Editing a minibinder against a DUF995 domain-containing protein

The target is a DUF995 domain-containing protein from Paracoccaceae.

Target sequence: MLRSACTSPTKFIISAAVGLFFVSSPVSAQEFMTQAELLATIPGRTIQAKTDKGVPWAQAYSAGKKKGNIAVNFNGEMLKSKWYVKDDQWCEDWGDGKACWDVERVDANSLRMYENGKPKKNLWKLK

Starting binder: MSREEAKKEFEEALKEYEEVAEEVRKKLEEKGDEEKLRIFEELADNMEESIPAINSMDHISPKSKYILLAKVLRRYTRELRALVA

In silico complex, binder last:
């Protein structure tokens, strides 16, 4: 009789499984990149674009551990700035203000920036 | 440089560009140089689009936009001068 009682579902049904239901709750509805993912993705890469009339521009990000340089090239004109990471945000220092963004990877080569919870209009296309 | 200084640099560069563009257009029209008039119109169109294009760059600061605009204006001014040099 021990075997029938021991194999009763009560032993396996015991609420030990109940706790597992709560562990599976989805908490990653918004998937912002971590600091490690940002540093693996953006440094050493270039955003390239054209205006509606075909005027080229590019923004190149230097390699670096947690900070580096930015070079903008707009139709041959150069502008410099700096990048850094702070917590899980990508930050840029453009002189009269610093901006930090949460970043969503949209696909392999496209990023969406969020400022204060609002998505910025233009995606970053990486080269 | 301050944001106000960058704005002043932009305003100066814009004024110079407008003055040079007017002078170059007049010279080319007086010569009847249709090929260079076409090049002039292409340069002017590209310069005019650069303003809204730079202003739409939503990741750089207003100060940096003024600096970049001034640089672009001065380059187009040099190209216009070269057209009639």
């Amino acid at each position: 009789m021990l075997r029938s009682a021991c194999t009763s579902p009560t032993k396996f049904i015991i609420s030990a499984a109940v706790g597992l239901f709560f562990v599976s709750s989805p908490v990653s509805a918004q998937e912002f990149m971590t600091q490690a993912e940002l540093l693996a993705t953006i440094p050493g890469r270039t955003i390239q674009a054209k205006t509606d009339k075909g005027v080229p521009w590019a923004q190149a990000y230097s390699a670096g551990k947690k900070k580096g340089n930015i070079a903008v090239n707009f139709n041959g004109e150069m502008l410099k700035s700096k990048w850094y990471v702070k917590d899980d945000q990508w930050c840029e220092d453009w002189g009269d203000g610093k901006a930090c963004w949460d970043v969503e990877r949209v696909d392999a080569n496209s990023l969406r920036m969020y400022e204060n919870g609002k998505p910025k209009k233009n995606l970053w296309k990486l080269k | 440089m301050s944001r106000e200084e960058a704005k002043k640099e932009f305003e100066e560069a814009l004024k110079e560009y407008e003055e040079v563009a007017e002078e170059v257009r007049k010279k080319l029209e007086e010569k009847g140089d249709e090929e260079k008039l076409r090049i002039f119109e292409e340069l002017a169109d590209n310069m005019e689009e650069s303003i809204p294009a730079i202003n739409s760059m939503d990741h750089i600061s207003p100060k940096s936009k003024y600096i970049l605009l001034a640089k672009v204006l001065r380059r187009y001014t040099r190209e216009l001068r070269a057209l009639v040099a």

Every structure and every verdict on binding here comes from computation, not measurement.

The first step makes two edits in the binder's second helix, E49Q and A53K. For this variant, we'd expect weaker binding than for the starting design, our first incumbent. E49 lies against target T51 and K53 and hydrogen-bonds to the backbone of target D52 and K53, whereas Q49 holds no lasting contact. The new lysine keeps alanine's contact with target F74 but trades T51 for V55. Losing the backbone bonds may be the cost, though either edit could be responsible.

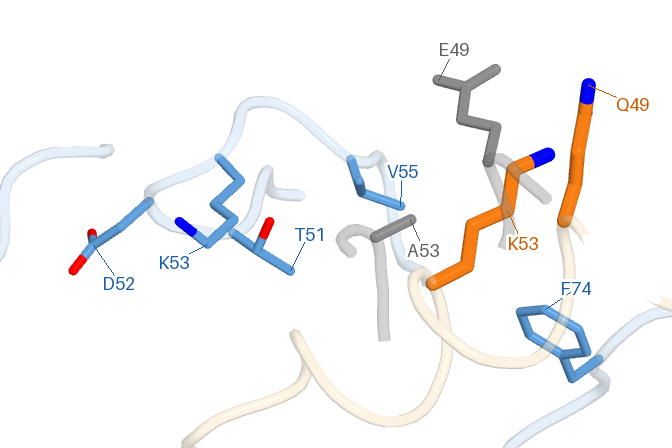
E49Q and A53K near target T51, D52, K53, V55 and F74, with old side chains gray, new ones orange and target residues blue. Each close-up shows one of several predicted models, with close polar atoms joined by dashes; the description keeps to bonds found in a majority of the models.

Next come R3P in the first helix and L68H in the third. With these edits, the modelled complex seems far more loosely bound. R3 only grazes target D96, while L68 rests on target F74. The variant has no reliable pose to inspect, but proline can disturb a helix, and polar histidine may suit that greasy patch poorly.

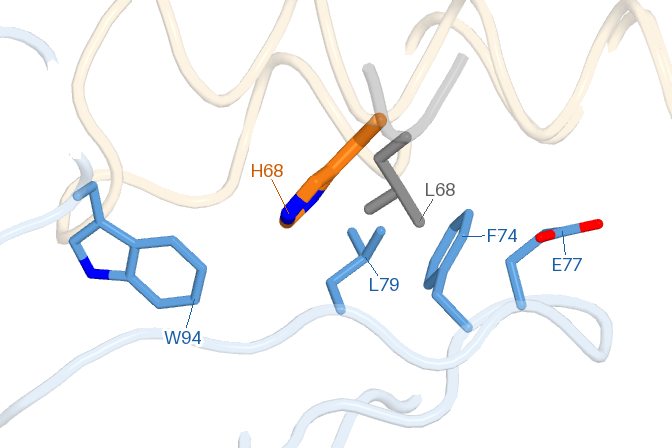
L68H with target F74, E77, L79 and W94.

Swap in R75H, in the third helix, and the binder is predicted to bind much like the incumbent. Arginine forms a salt bridge with target E77 and a hydrogen bond to the backbone of target N75. Histidine gives up both, but still touches E77 and hydrogen-bonds to it. A long, positive side chain appears unnecessary here, and R75 stays for now.

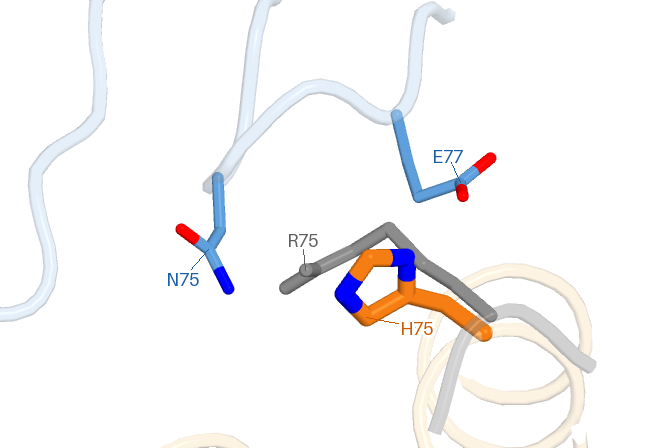
R75H with target N75 and E77.

Benchmarked against the incumbent, the E49D variant ranks higher for predicted binding. Aspartate keeps the bonds to the backbone of target D52 and K53 and adds one to target T51. One carbon shorter than glutamate, it plausibly seats its carboxylate more snugly against this loop, even with the negative D52 nearby. E49D is carried into the new incumbent.

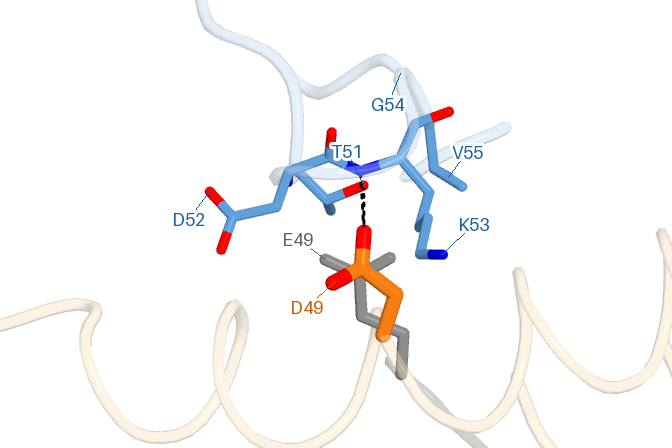
E49D with target T51, D52, K53, G54 and V55.

Swapped into that incumbent, D49W and D58Q sharply impair predicted binding. D58, in the loop between the binder's second and third helices, touches target K120 and hydrogen-bonds to target N122. No dependable pose emerges after the edits. Tryptophan cannot accept hydrogen bonds as D49 does and may be too bulky, but the loss of charge at 58 could also matter.

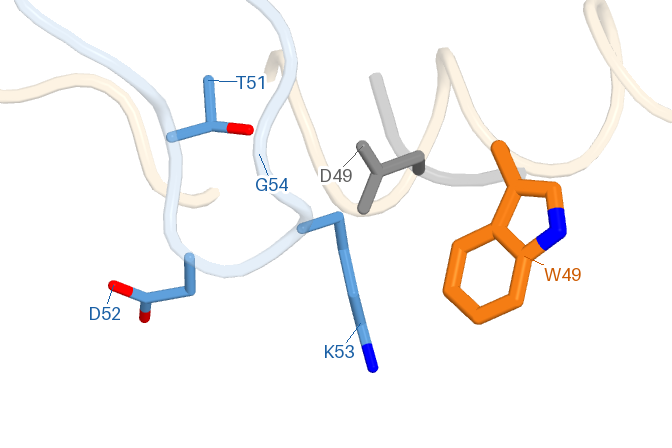
D49W with target T51, D52, K53 and G54.

Carrying I54P and L68V, the design is predicted to be a weaker binder than the incumbent. I54, in the second helix, leans on target F74, and proline loses that contact. V68 retains leucine's contacts with target F74 and L79 and adds E77. Meanwhile, binder D49 loses its bonds to target T51 and D52. A helix distorted by proline would explain this, although the two edits are not separated.

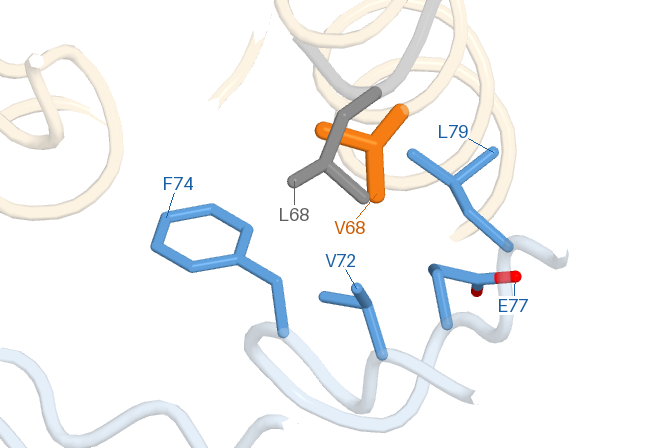
L68V with target V72, F74, E77 and L79.

For the I67Y variant, we'd expect weaker binding than the incumbent's. Both isoleucine and tyrosine sit against target L79 from the third helix, so the contacts do not explain the decline. The larger ring finds no additional partner.

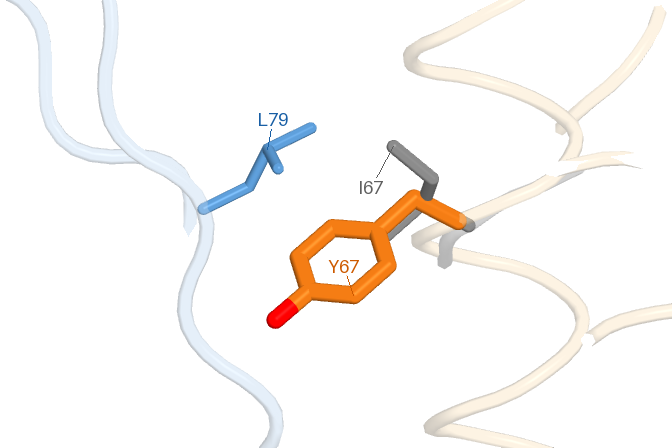
I67Y with target L79.

With S64K, the modelled complex seems much more loosely bound. S64, early in the third helix, nestles against target W94 and hydrogen-bonds to its backbone. Lysine loses that bond but still touches W94, reaches target L79 and bonds to the backbone of target K80. More contacts need not mean a better fit: a long, charged chain probably crowds this spot.

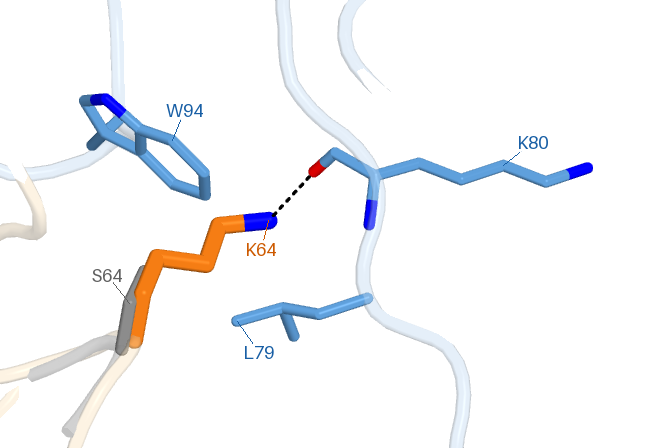
S64K with target L79, K80 and W94.

Swap in D58E and K71H, and we get a far weaker predicted binder. E58 stays against target K120 but loses the hydrogen bond to target N122. In the third helix, H71 touches target E77 as lysine does, though without a dependable positive charge, and binder R78 loses its salt bridge to E77. Either site could account for the drop.

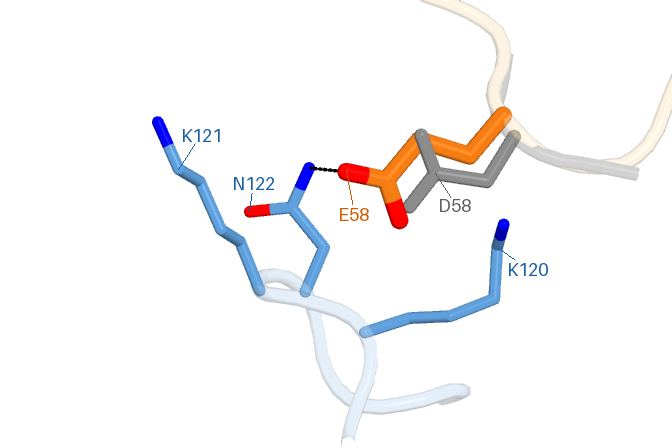
D58E with target K120, K121 and N122.

Benchmarked against the incumbent, the S64L variant ranks far lower for predicted binding. Serine's contact with target W94 gives way to a complex with no trustworthy pose. Leucine is uncharged yet fares badly like lysine, which points to size as their shared problem.

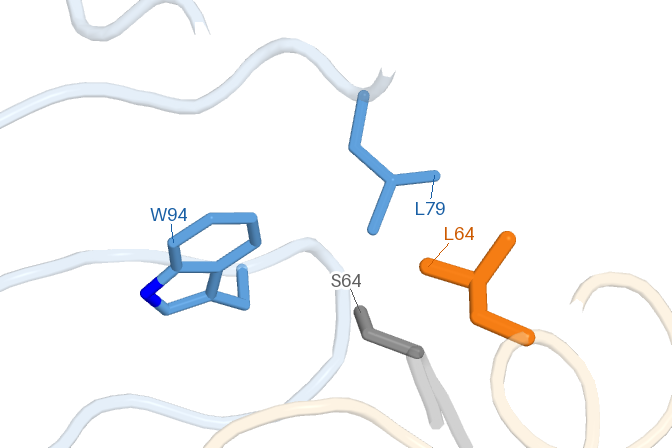
S64L with target L79 and W94.

Swapped into the incumbent, the loop edit S61A leaves predicted binding about the same. Serine hydrogen-bonds to target D96 and the backbone of target W94, while alanine merely brushes them. Such bonds may add little because water can satisfy the same groups. The incumbent keeps S61.

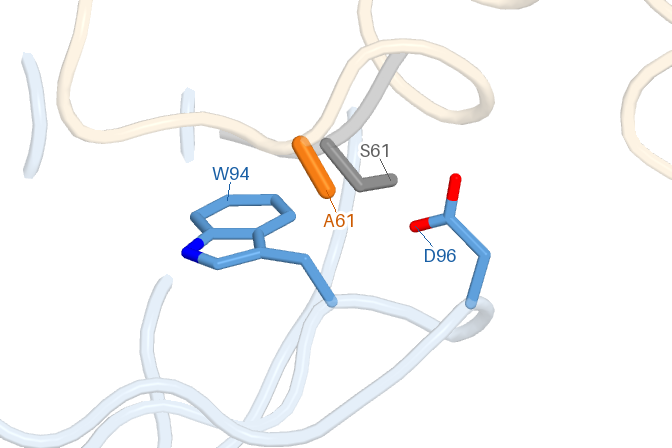
S61A with target W94 and D96.

Carrying I60F in the same loop, the design is expected to bind far more weakly than the incumbent. Phenylalanine keeps isoleucine's contact with target W94 and adds target V72, but binder H59 and S64 both lose hydrogen bonds to W94. The ring seems to push its neighbors out of place.

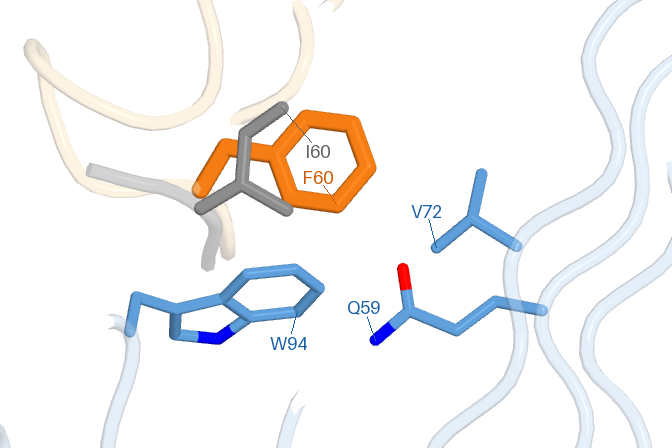
I60F with target Q59, V72 and W94.

For the D49M variant, we'd expect much weaker binding than the incumbent's. Methionine keeps none of aspartate's bonds to target T51, D52 and K53, and makes no stable contact of its own. Binder N46 and S50 also come away from target V55 and F74, respectively. This single edit supports the idea that a carboxylate at 49 anchors the second helix.

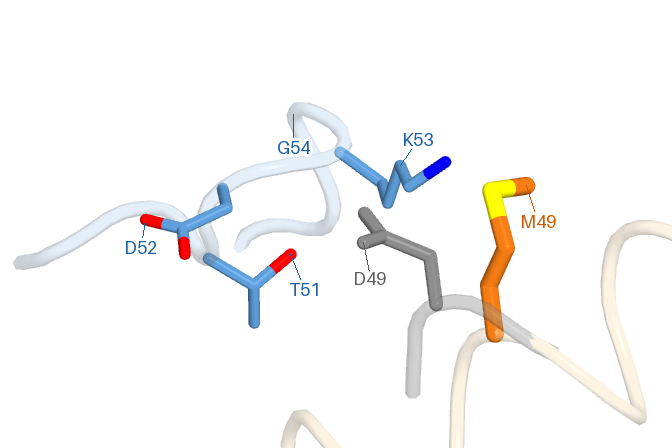
D49M with target T51, D52, K53 and G54.

With A53E and S64A, the modelled complex seems more tightly bound. E53 preserves alanine's contacts with target T51 and F74 and extends to target W57, whose ring NH can donate a hydrogen bond to a carboxylate. A64 gives up serine's hydrogen bond but remains against target W94, consistent with small size mattering more there than polarity. Binder H59 also gains contacts with target I47 and W57. Neither edit can claim the gain alone, and both join the incumbent.

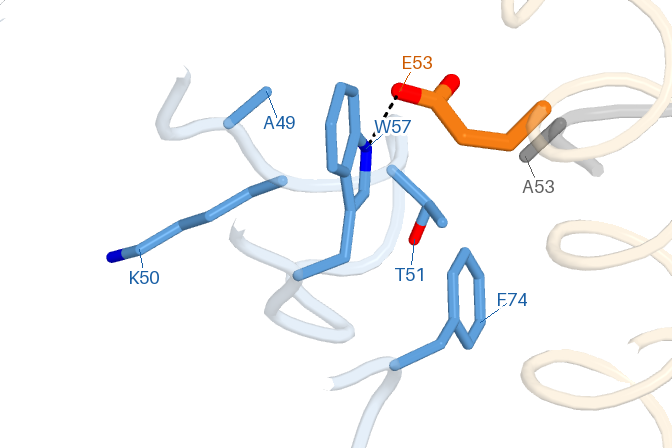
A53E with target A49, K50, T51, W57 and F74.

Swap in D45Q, in the second helix, and the design is predicted to bind about as well as the incumbent. Both side chains only skim target K53, so removing the charge likely changes little. D45 is retained.

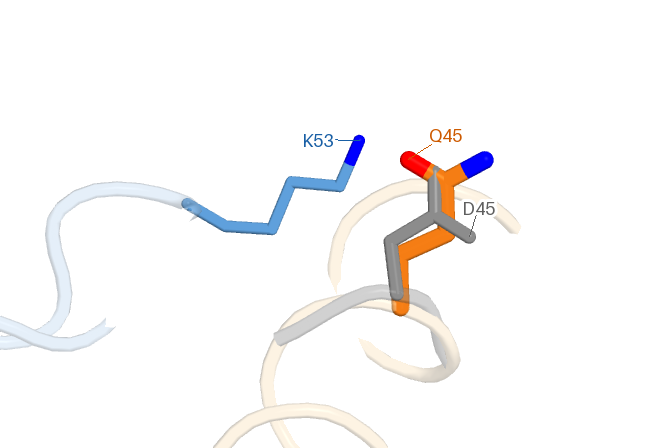
D45Q with target K53.

Benchmarked against the incumbent, the variant with N46L and R75A ranks higher for predicted binding. In the second helix, leucine takes over asparagine's contact with target V55, offering a nonpolar partner to a nonpolar residue. A75 still touches target E77 but drops the salt bridge, which R75H already suggested is expendable. Binder D45 now rests on target K53, while the hydrogen bonds from binder D58 to target N122 and binder Y76 to target N75 disappear. Better hydrophobic packing and helix-friendly residues could explain the gain, but the credit belongs to the pair. Both edits are kept.

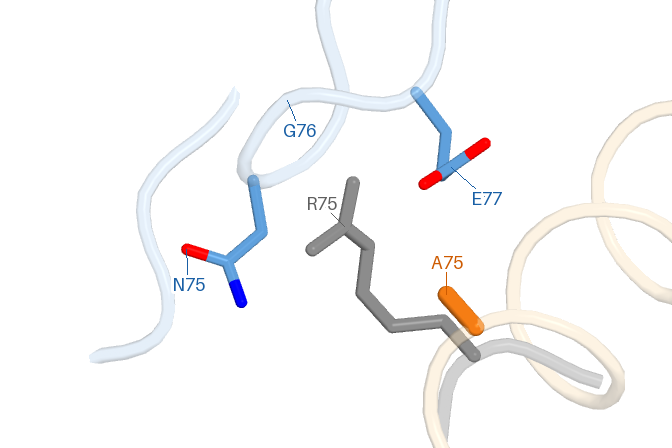
R75A with target N75, G76 and E77.

This last incumbent is the best design overall. It carries N46L, E49D, A53E, S64A and R75A, has a confidently modelled interface, and is predicted to bind far better than the starting design.

Final binder: MSREEAKKEFEEALKEYEEVAEEVRKKLEEKGDEEKLRIFEELADLMEDSIPEINSMDHISPKAKYILLAKVLRAYTRELRALVA

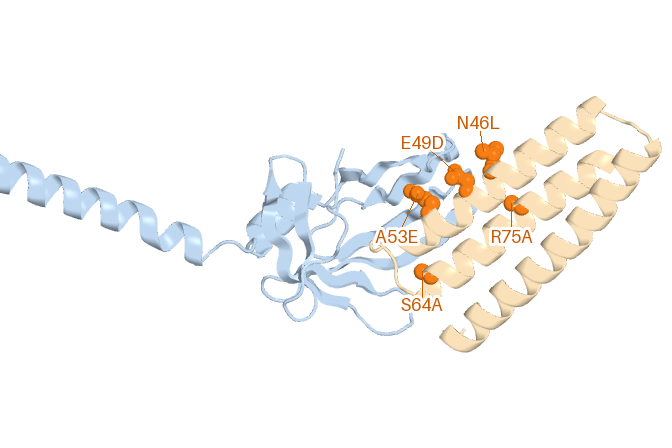
The final complex, with the target pale blue, the binder pale orange and side chains that differ from the start as orange spheres.

Against this target, the predictions favor a short carboxylate at binder position 49, hydrogen-bonded to target T51 and the loop that follows. They favor isoleucine over larger aromatics at binder 60 and 67, against target W94 and L79, and a small residue at 64 beside W94. Binder I54 and L68 cover target F74 and are best left in place, though they were changed only in pairs, as were D58 and K71. Glutamate at 53, reaching target W57, and leucine at 46, on target V55, each come from a favorable pair of edits. Binder positions 45, 61 and 75 look tolerant of the replacements tried.

The predictions argue against hydrophobic residues at 49, bulk at 60, 64 or 67 and, less directly, proline in the helices. A close fit seems to count for more here than collecting extra contacts or preserving every hydrogen bond.